# Fitting a helical minibinder to elongation factor P

The target, elongation factor P from Spirochaetota: MNYEDIKKGMILKFENDLWYVAWCQHHKPGKGGAVMRTKLRNVLRGNMLERVFRGGDTLEQARVDNKTAQLLYRDGLDFVFMDQDTFEQYTVSEDIVGDAVKYLKDQMLAELKIYQDEVIAVEPPMFVELEVVETDPGLRGDTVSGGSKPATLETGAVVQVPLFVNVGEKIRVDTRDDRYIERVK

The starting binder, 66 residues long: SPVTEEERMELQRLLQEYQEALEQLAAAAGSPGSPAYRYYAREVERLKQEIRRLFRRIRRRRRRAQ

Backbone model:
């Protein structure tokens, strides 16, 4: 595959290891040709690597199975998922769930990426609707100005929200870029 | 199907009770030494065990049916 084809969520075979693309950005500097900047998580070891890929680089994408699964419960550092089609259970460590943990709530659907019968990554739903549990009170004078403030959601994610959003409100978030979309209800 | 209708209904009931216990535990989190907090902490653990037992029963049934 070409470096331009790299997308967040892919598993790359690189230097005899499997690497999850946690983040990527196509970057075209004024000189020197376009590149793909990546942050890669080693699937087995969990360490992060920043890597820049260029034209002429030869890349291989690992083939993985995707399963839609429901989060049943947490057990210590483990997340217990149930495949929605087969009802098979997958116990997945917090390390493998990774950053998705900040958007996951019991009974929520998630996508499991499976390589050789092992869950190697978990992705939250693209959009979630979650309650704000902590944020600064709405200040007078800034209610419609376009400022923003951090808000902590019931699942632990921190996202920037408009100043009019208050504790106890449910909001819709795009989990791909941690972006506030709207209030719900 | 991989589960019977009875098993599916029991799982849904257990997941609902588990969700309610988590909500009560969260509501009591301001007083973690309180009787309410301790009660719902134990309920959460009990319900996880009930769910595990249900899946063990399902797996045993499926093995016998083969």
């Amino acid at each position: 595959m070409n470096y331009e084809d790299i997308k967040k969520g892919m598993i790359l075979k690189f230097e005899n290891d499997l690497w999850y693309v946690a983040w990527c950005q196509h970057h075209k500097p004024g000189k020197g040709g376009a590149v793909m900047r990546t942050k890669l998580r080693n699937v087995l070891r969990g360490n992060m690597l920043e890597r820049v890929f260029r034209g002429g680089d030869t890349l291989e994408q690992a083939r993985v199975d995707n399963k839609t699964a429901q989060l049943l419960y947490r057990d210590g550092l483990d997340f217990v998922f149930m495949d929605q089609d087969t009802f098979e259970q997958y116990t997945v460590s917090e390390d493998i769930v990774g950053d998705a943990v900040k958007y996951l709530k019991d009974q929520m659907l998630a996508e499991l990426k499976i390589y050789q019968d092992e869950v190697i990554a978990v992705e939250p739903p693209m959009f979630v609707e979650l309650e704000v549990v902590e944020t600064d009170p709405g200040l007078r004078g800034d209610t419609v100005s376009g400022g923003s403030k951090p808000a902590t959601l019931e699942t632990g994610a921190v996202v920037q929200v408009p100043l009019f959003v208050n504790v106890g409100e449910k909001i819709r978030v795009d989990t791909r870029d941690d972006r506030y979309i709207e209030r719900v209800k | 199907s991989p589960v019977t209708e009875e098993e599916r209904m029991e799982l849904q009931r257990l997941l609902q009770e588990y969700q309610e216990a988590l909500e009560q535990l969260a509501a009591a989190a301001g007083s973690p030494g309180s009787p309410a907090y301790r009660y719902y902490a134990r309920e959460v653990e009990r319900l996880k065990q009930e769910i595990r037992r249900l899946f063990r029963r399902i797996r045993r049934r499926r093995r016998r049916a083969q």

The binder lays two helices across a patch of target strands and loops. Helix 1 reaches target Leu72, Tyr73, Met82, Asp106 and Gln107, while helix 2 covers much of the same nonpolar surface and meets Asp75. The binder's N-terminus rests against target Thr86 and Phe87. Throughout, residues numbered 70 or higher belong to the target.

All structures and outcomes here are computed, and none has been checked by experiment. Each mutant is built on, and compared with, the best design so far, called the template.

## Where the helices meet Leu72 and Tyr73

What happens with Y18F in helix 1 and R52W in helix 2?

Result: The pair is expected to hurt. Phe18 still lies against target Tyr73 but, lacking a hydroxyl, gives up the hydrogen bond to Asp106. Trp52 loses arginine's contact with Tyr73 and its salt bridge to Asp75, and only grazes Gln89. The binder shifts, plausibly because these polar anchors are gone.

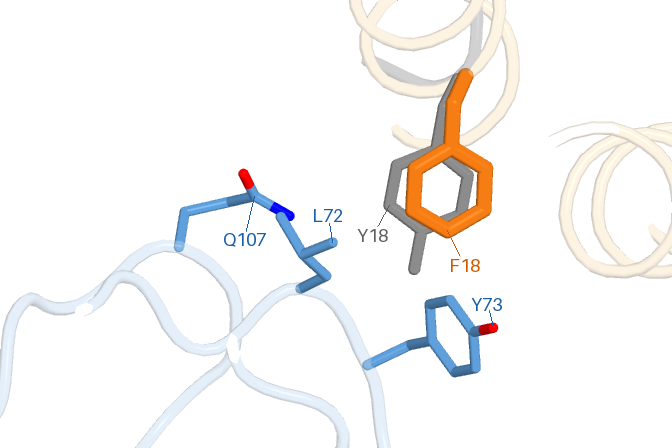
Y18F near target Leu72, Tyr73 and Gln107, with the old binder laid onto the new pose; old side chains are gray, new ones orange and target residues blue. Dashes in these pictures mark polar contacts in a single prediction; the discussion ignores those that don't recur across predictions.

How does a mutant with V3M, R8Y, Y18A and I51W fare?

Result: These changes are expected to hurt badly, and the binder has no reliable placement. In the template, Tyr18 and Ile51 both touch target Tyr73. Alanine may leave a gap there while tryptophan crowds it, though neither can be blamed separately.

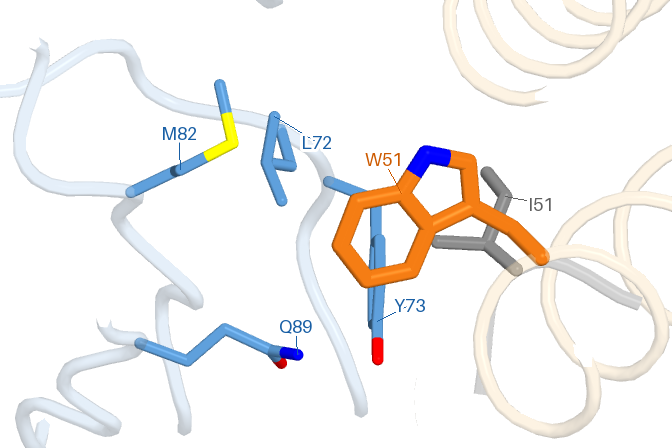
I51W, laid onto the template's pose, near target Leu72, Tyr73, Met82 and Gln89.

What about L15P with R52K?

Result: Little difference is expected, so the template stays. Lys52 preserves both the Tyr73 contact and the Asp75 salt bridge, suggesting that either long, positive side chain serves. Pro15 still touches target Leu72 but loses the backbone hydrogen bond to Gln107, a surprisingly mild outcome for proline inside a helix.

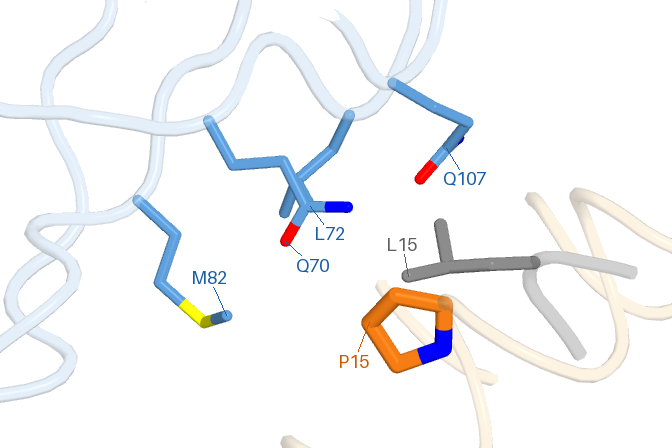
L15P beside target Gln70, Leu72, Met82 and Gln107.

## The binder's ends and helix faces

What do P2Q, R8G, L22R and R59S do together?

Result: They are expected to hurt severely, leaving the pose uncertain. The mutant replaces Pro2, which rests on target Thr86 and Phe87, and Leu22, which touches Asp106. Arg8 and Arg59 contribute little contact in this template, although glycine at 8 might loosen helix 1.

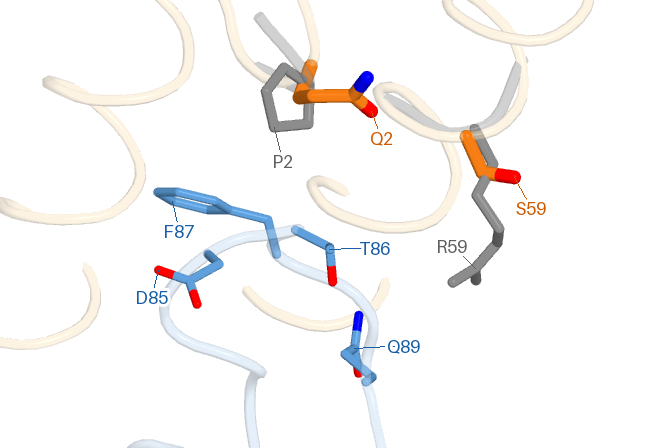
P2Q and R59S, laid onto the template's pose, near target Asp85, Thr86, Phe87 and Gln89.

How do P2L, L15H, I51V and F55L compare with the template?

Result: This set is expected to hurt a great deal, and no dependable pose emerges. Binder Leu15, Ile51 and Phe55 together cover target Leu72, Tyr73 and Met82. Making one more polar and shrinking the others may thin that cover too much at once.

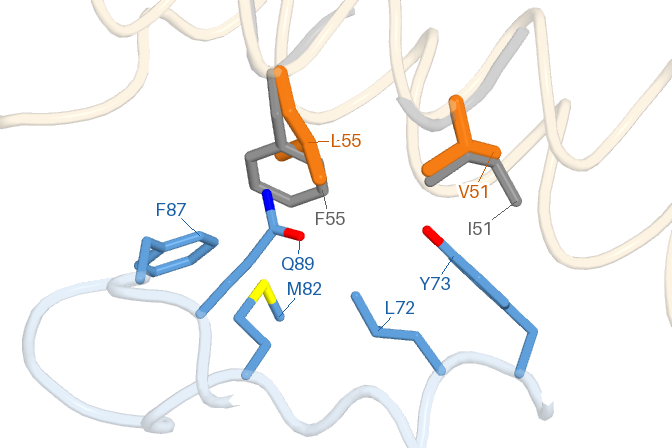
F55L and I51V, laid onto the template's pose, near target Leu72, Tyr73, Met82, Phe87 and Gln89.

What follows from V3N and R59K, at opposite ends of the binder?

Result: The mutant is expected to hurt, and its placement is doubtful. Val3 sits against the ring of target Phe87, whereas Arg59 only brushes Gln89. Trading valine for polar asparagine therefore seems the likelier cause.

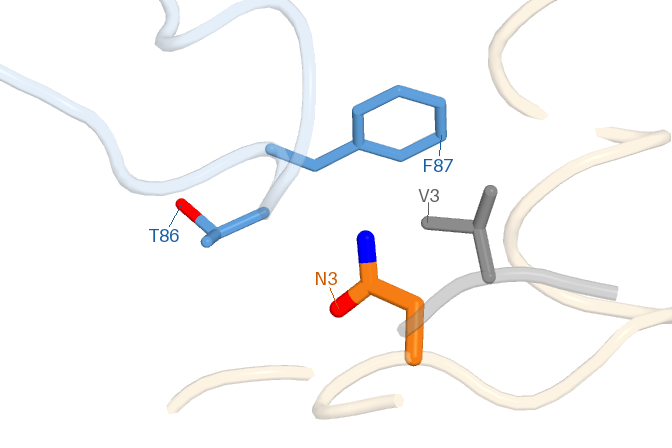
V3N next to target Thr86 and Phe87.

And L11D, L15V, K48P and R59L?

Result: Together they are expected to hurt greatly, with no trustworthy pose. Aspartate puts a charge where Leu11 meets target Met82. Proline could distort helix 2, and it removes Lys48, which leans on Tyr73 and hydrogen bonds to the Arg74 backbone.

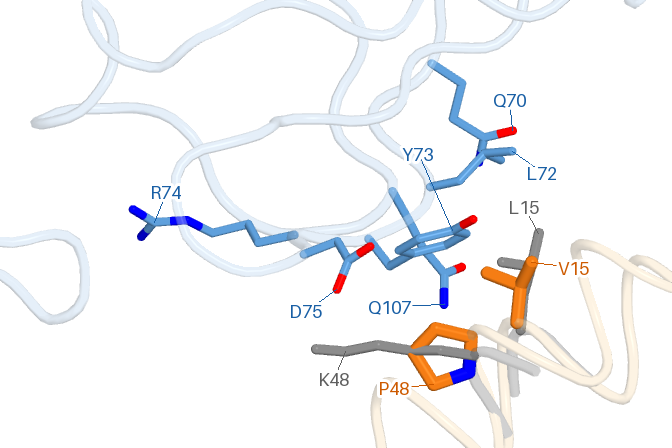
K48P and L15V, laid onto the template's pose, near target Gln70, Leu72, Tyr73, Arg74, Asp75 and Gln107.

## The surface from Tyr73 to Phe87

What comes of E5A, L15M, F55L and I58V?

Result: The combination is expected to help, and it becomes the template. Met15 lies along target Leu72 and Gln107, though without the backbone hydrogen bond. Leu55 leaves Leu72, keeps Met82 and Gln89, and reaches Phe87, which Val58 now touches too. Binder Arg8 gains a hydrogen bond to the Gln84 backbone, while Ala5 makes no lasting contact.

Closer packing around Phe87 may explain the gain. F55L also appears in an earlier, much poorer mutant, so the accompanying changes evidently matter.

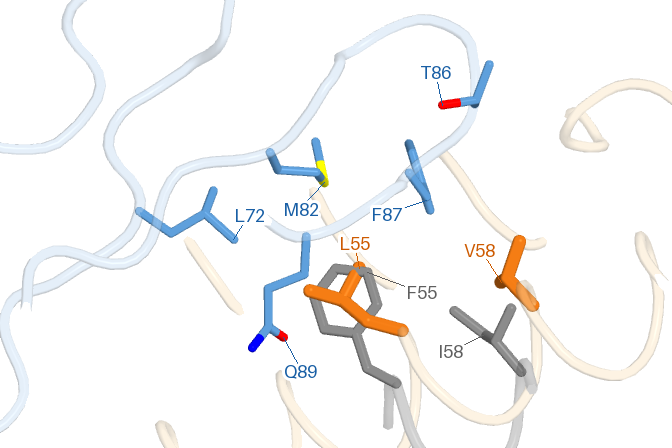
F55L and I58V among target Leu72, Met82, Thr86, Phe87 and Gln89.

On this template, what do L11K, M15F, K48R and L55A do?

Result: They are expected to hurt substantially, despite some new contacts. Lys11 hydrogen bonds to target Gln70, and Phe15 spreads onto Gln70 and Met82. However, Ala55 loses Met82 and Gln89, and Arg48 loses the hydrogen bond to the Arg74 backbone. Binder Tyr18 also leaves Tyr73, and Arg52 parts from Asp75. The additions apparently cannot replace these central contacts.

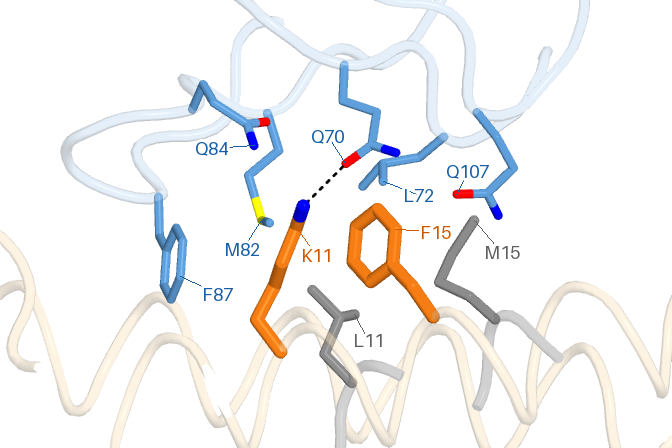
M15F and L11K near target Gln70, Leu72, Met82, Gln84, Phe87 and Gln107.

What is the effect of Q19S with I51M?

Result: This pair is expected to help and is carried forward. Ser19, like the glutamine, only skims target Asp106 and Gln107, and Met51 takes over isoleucine's place against Tyr73. Binder Met15 gains a backbone hydrogen bond to Gln107. Flexible methionine may fit the ring more comfortably, but the contacts explain little here.

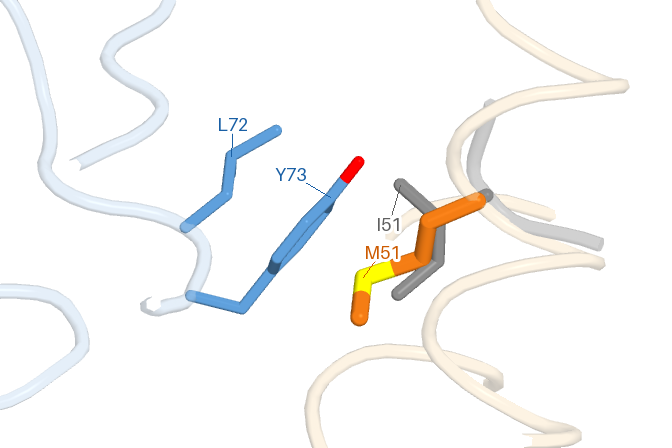
I51M beside target Leu72 and Tyr73.

## The polar borders

How do L22R in helix 1 and R62T in helix 2 play out?

Result: They are expected to make no real difference and are not kept. Arg22 forms a salt bridge with target Asp106 but also approaches positively charged Arg74. Thr62 gives up arginine's packing and backbone hydrogen bond at Thr86. The gains and losses may simply cancel.

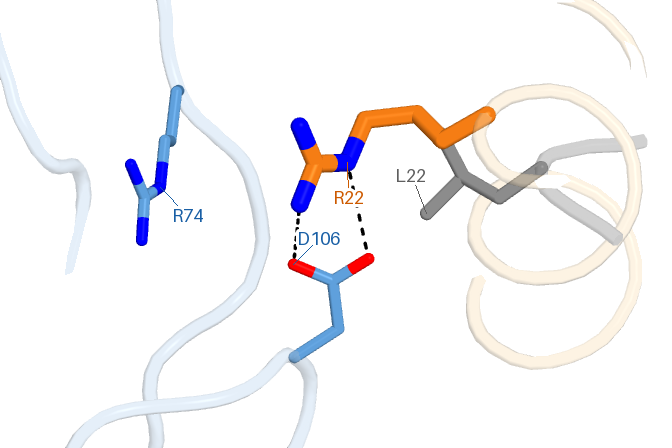
L22R near target Arg74 and Asp106.

What about A26R, A27R, S31D and R52K?

Result: This mutant is expected to help, making it the new template. Neither alanine has a steady target contact, but Arg26 reaches salt bridges with Glu131 and Glu154, and Arg27 also pairs with Glu131. Lys52 keeps the Asp75 salt bridge, and Asp31 stays clear of the target. Binder Ser19 now hydrogen bonds to Asp106.

Extending the interface onto this acidic patch is the likeliest source of the gain, even though it brings binder Glu23 close to the same negative charges.

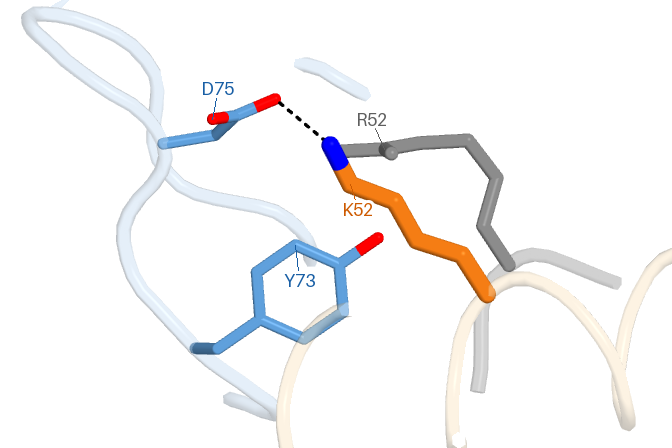
R52K with target Tyr73 and Asp75.

How does the design respond to S19H, L22K, K48D and R62S?

Result: The changes are expected to hurt badly, and the pose becomes unreliable. Template Lys48 now forms a salt bridge with target Asp75, so aspartate would turn attraction into repulsion. The mutant also replaces Ser19 and Leu22 beside Asp106 and Arg62 at Thr86, so the damage may be shared.

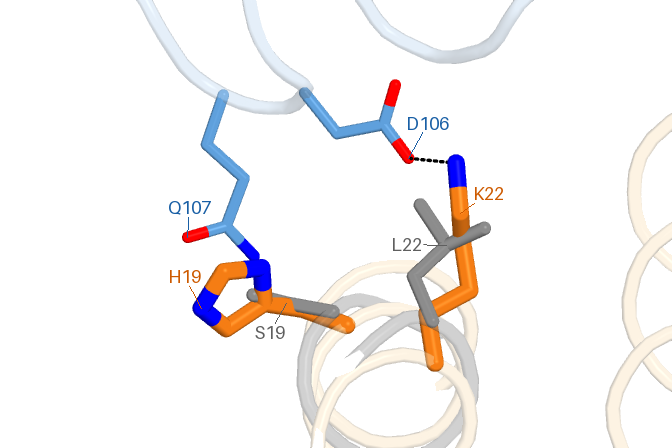
S19H and L22K near target Asp106 and Gln107.

## Along helix 1

What do V3Q, R8Q, Y18W and V58I bring?

Result: They are expected to hurt considerably. Gln3 loses target Thr86 and Phe87. Gln8 still touches Phe87 but lacks arginine's hydrogen bonds to the Gln84 and Asp85 backbone, and Ile58 only grazes the ring. Trp18 retains Tyr73 and Asp106, which hints that the main trouble lies around Phe87.

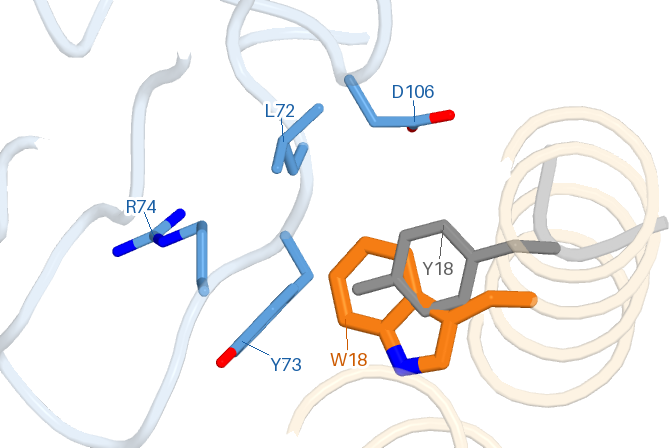
Y18W among target Leu72, Tyr73, Arg74 and Asp106.

What happens with E7K, E23L, R26P and L55I?

Result: This set is expected to hurt sharply. Leu23 removes the like-charge clash with target Glu131 and Glu154, but Pro26 forfeits the salt bridges to them and may bend helix 1. Ile55 trades Phe87 for Met82, and Lys7 loses a faint Phe87 contact. Any relief at position 23 seems outweighed.

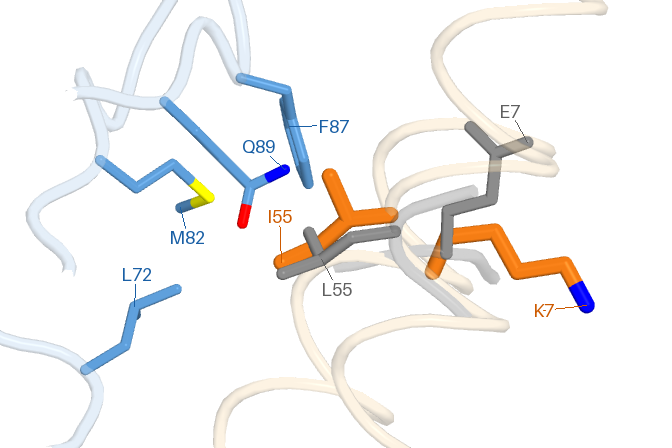
L55I and E7K near target Leu72, Met82, Phe87 and Gln89.

How do R8L and Y18L fare together?

Result: The two are expected to hurt, so the template is unchanged. Leu8 loses target Phe87 and cannot make arginine's hydrogen bonds to Gln84 and Asp85. Leu18 keeps Tyr73 but loses Asp106. The binder shifts, suggesting that the original side chains help hold helix 1 in register.

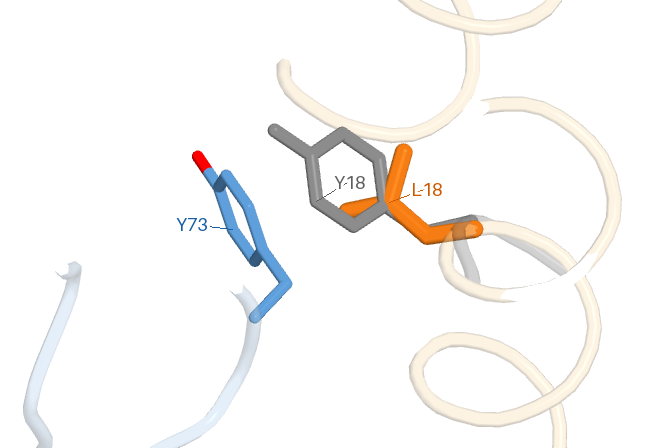
Y18L against target Tyr73, with the old binder laid onto the new pose.

## What the target wants

The best design carries E5A, L15M, Q19S, A26R, A27R, S31D, I51M, R52K, F55L and I58V. Its modelled interface is confident, and it is predicted to be far better than the start.

Its sequence: SPVTAEERMELQRLMQEYSEALEQLRRAAGDPGSPAYRYYAREVERLKQEMKRLLRRVRRRRRRAQ

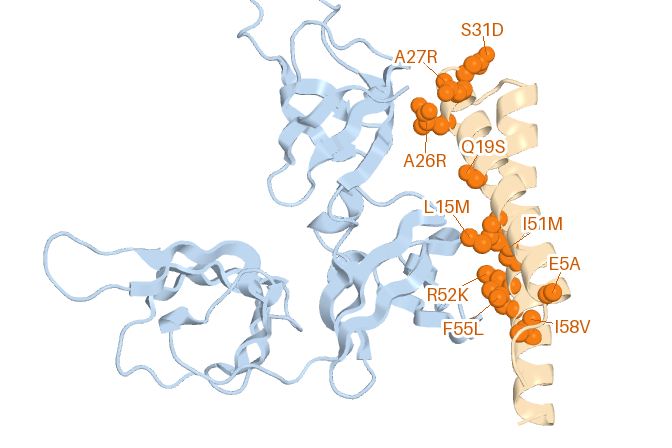
The final complex, with the target pale blue, the binder pale orange and side chains that differ from the start as orange spheres.

The predictions favor a nonpolar center of moderately sized side chains. Binder Val3, Leu11, Leu55 and Val58 surround target Phe87, Met15 covers Leu72, and Met51 meets Tyr73. Tyrosine is the safest choice at 18, bridging Tyr73 and Asp106, since every mutant replacing it fares worse.

Around that center, the predictions favor long, positive side chains: Lys48 and lysine or arginine at 52 for target Asp75, Arg26 and Arg27 for the Glu131 and Glu154 patch, and Arg8 for the backbone of Gln84 and Asp85. Small, polar Ser19 suits Asp106, while positions 22 and 62 appear more negotiable.

They disfavor polar residues at 3, charges at 11, tryptophan at 51 or 52, alanine at 55, aspartate at 48, and proline at 26 or 48. Because every mutant combines changes, each single-position preference remains an inference.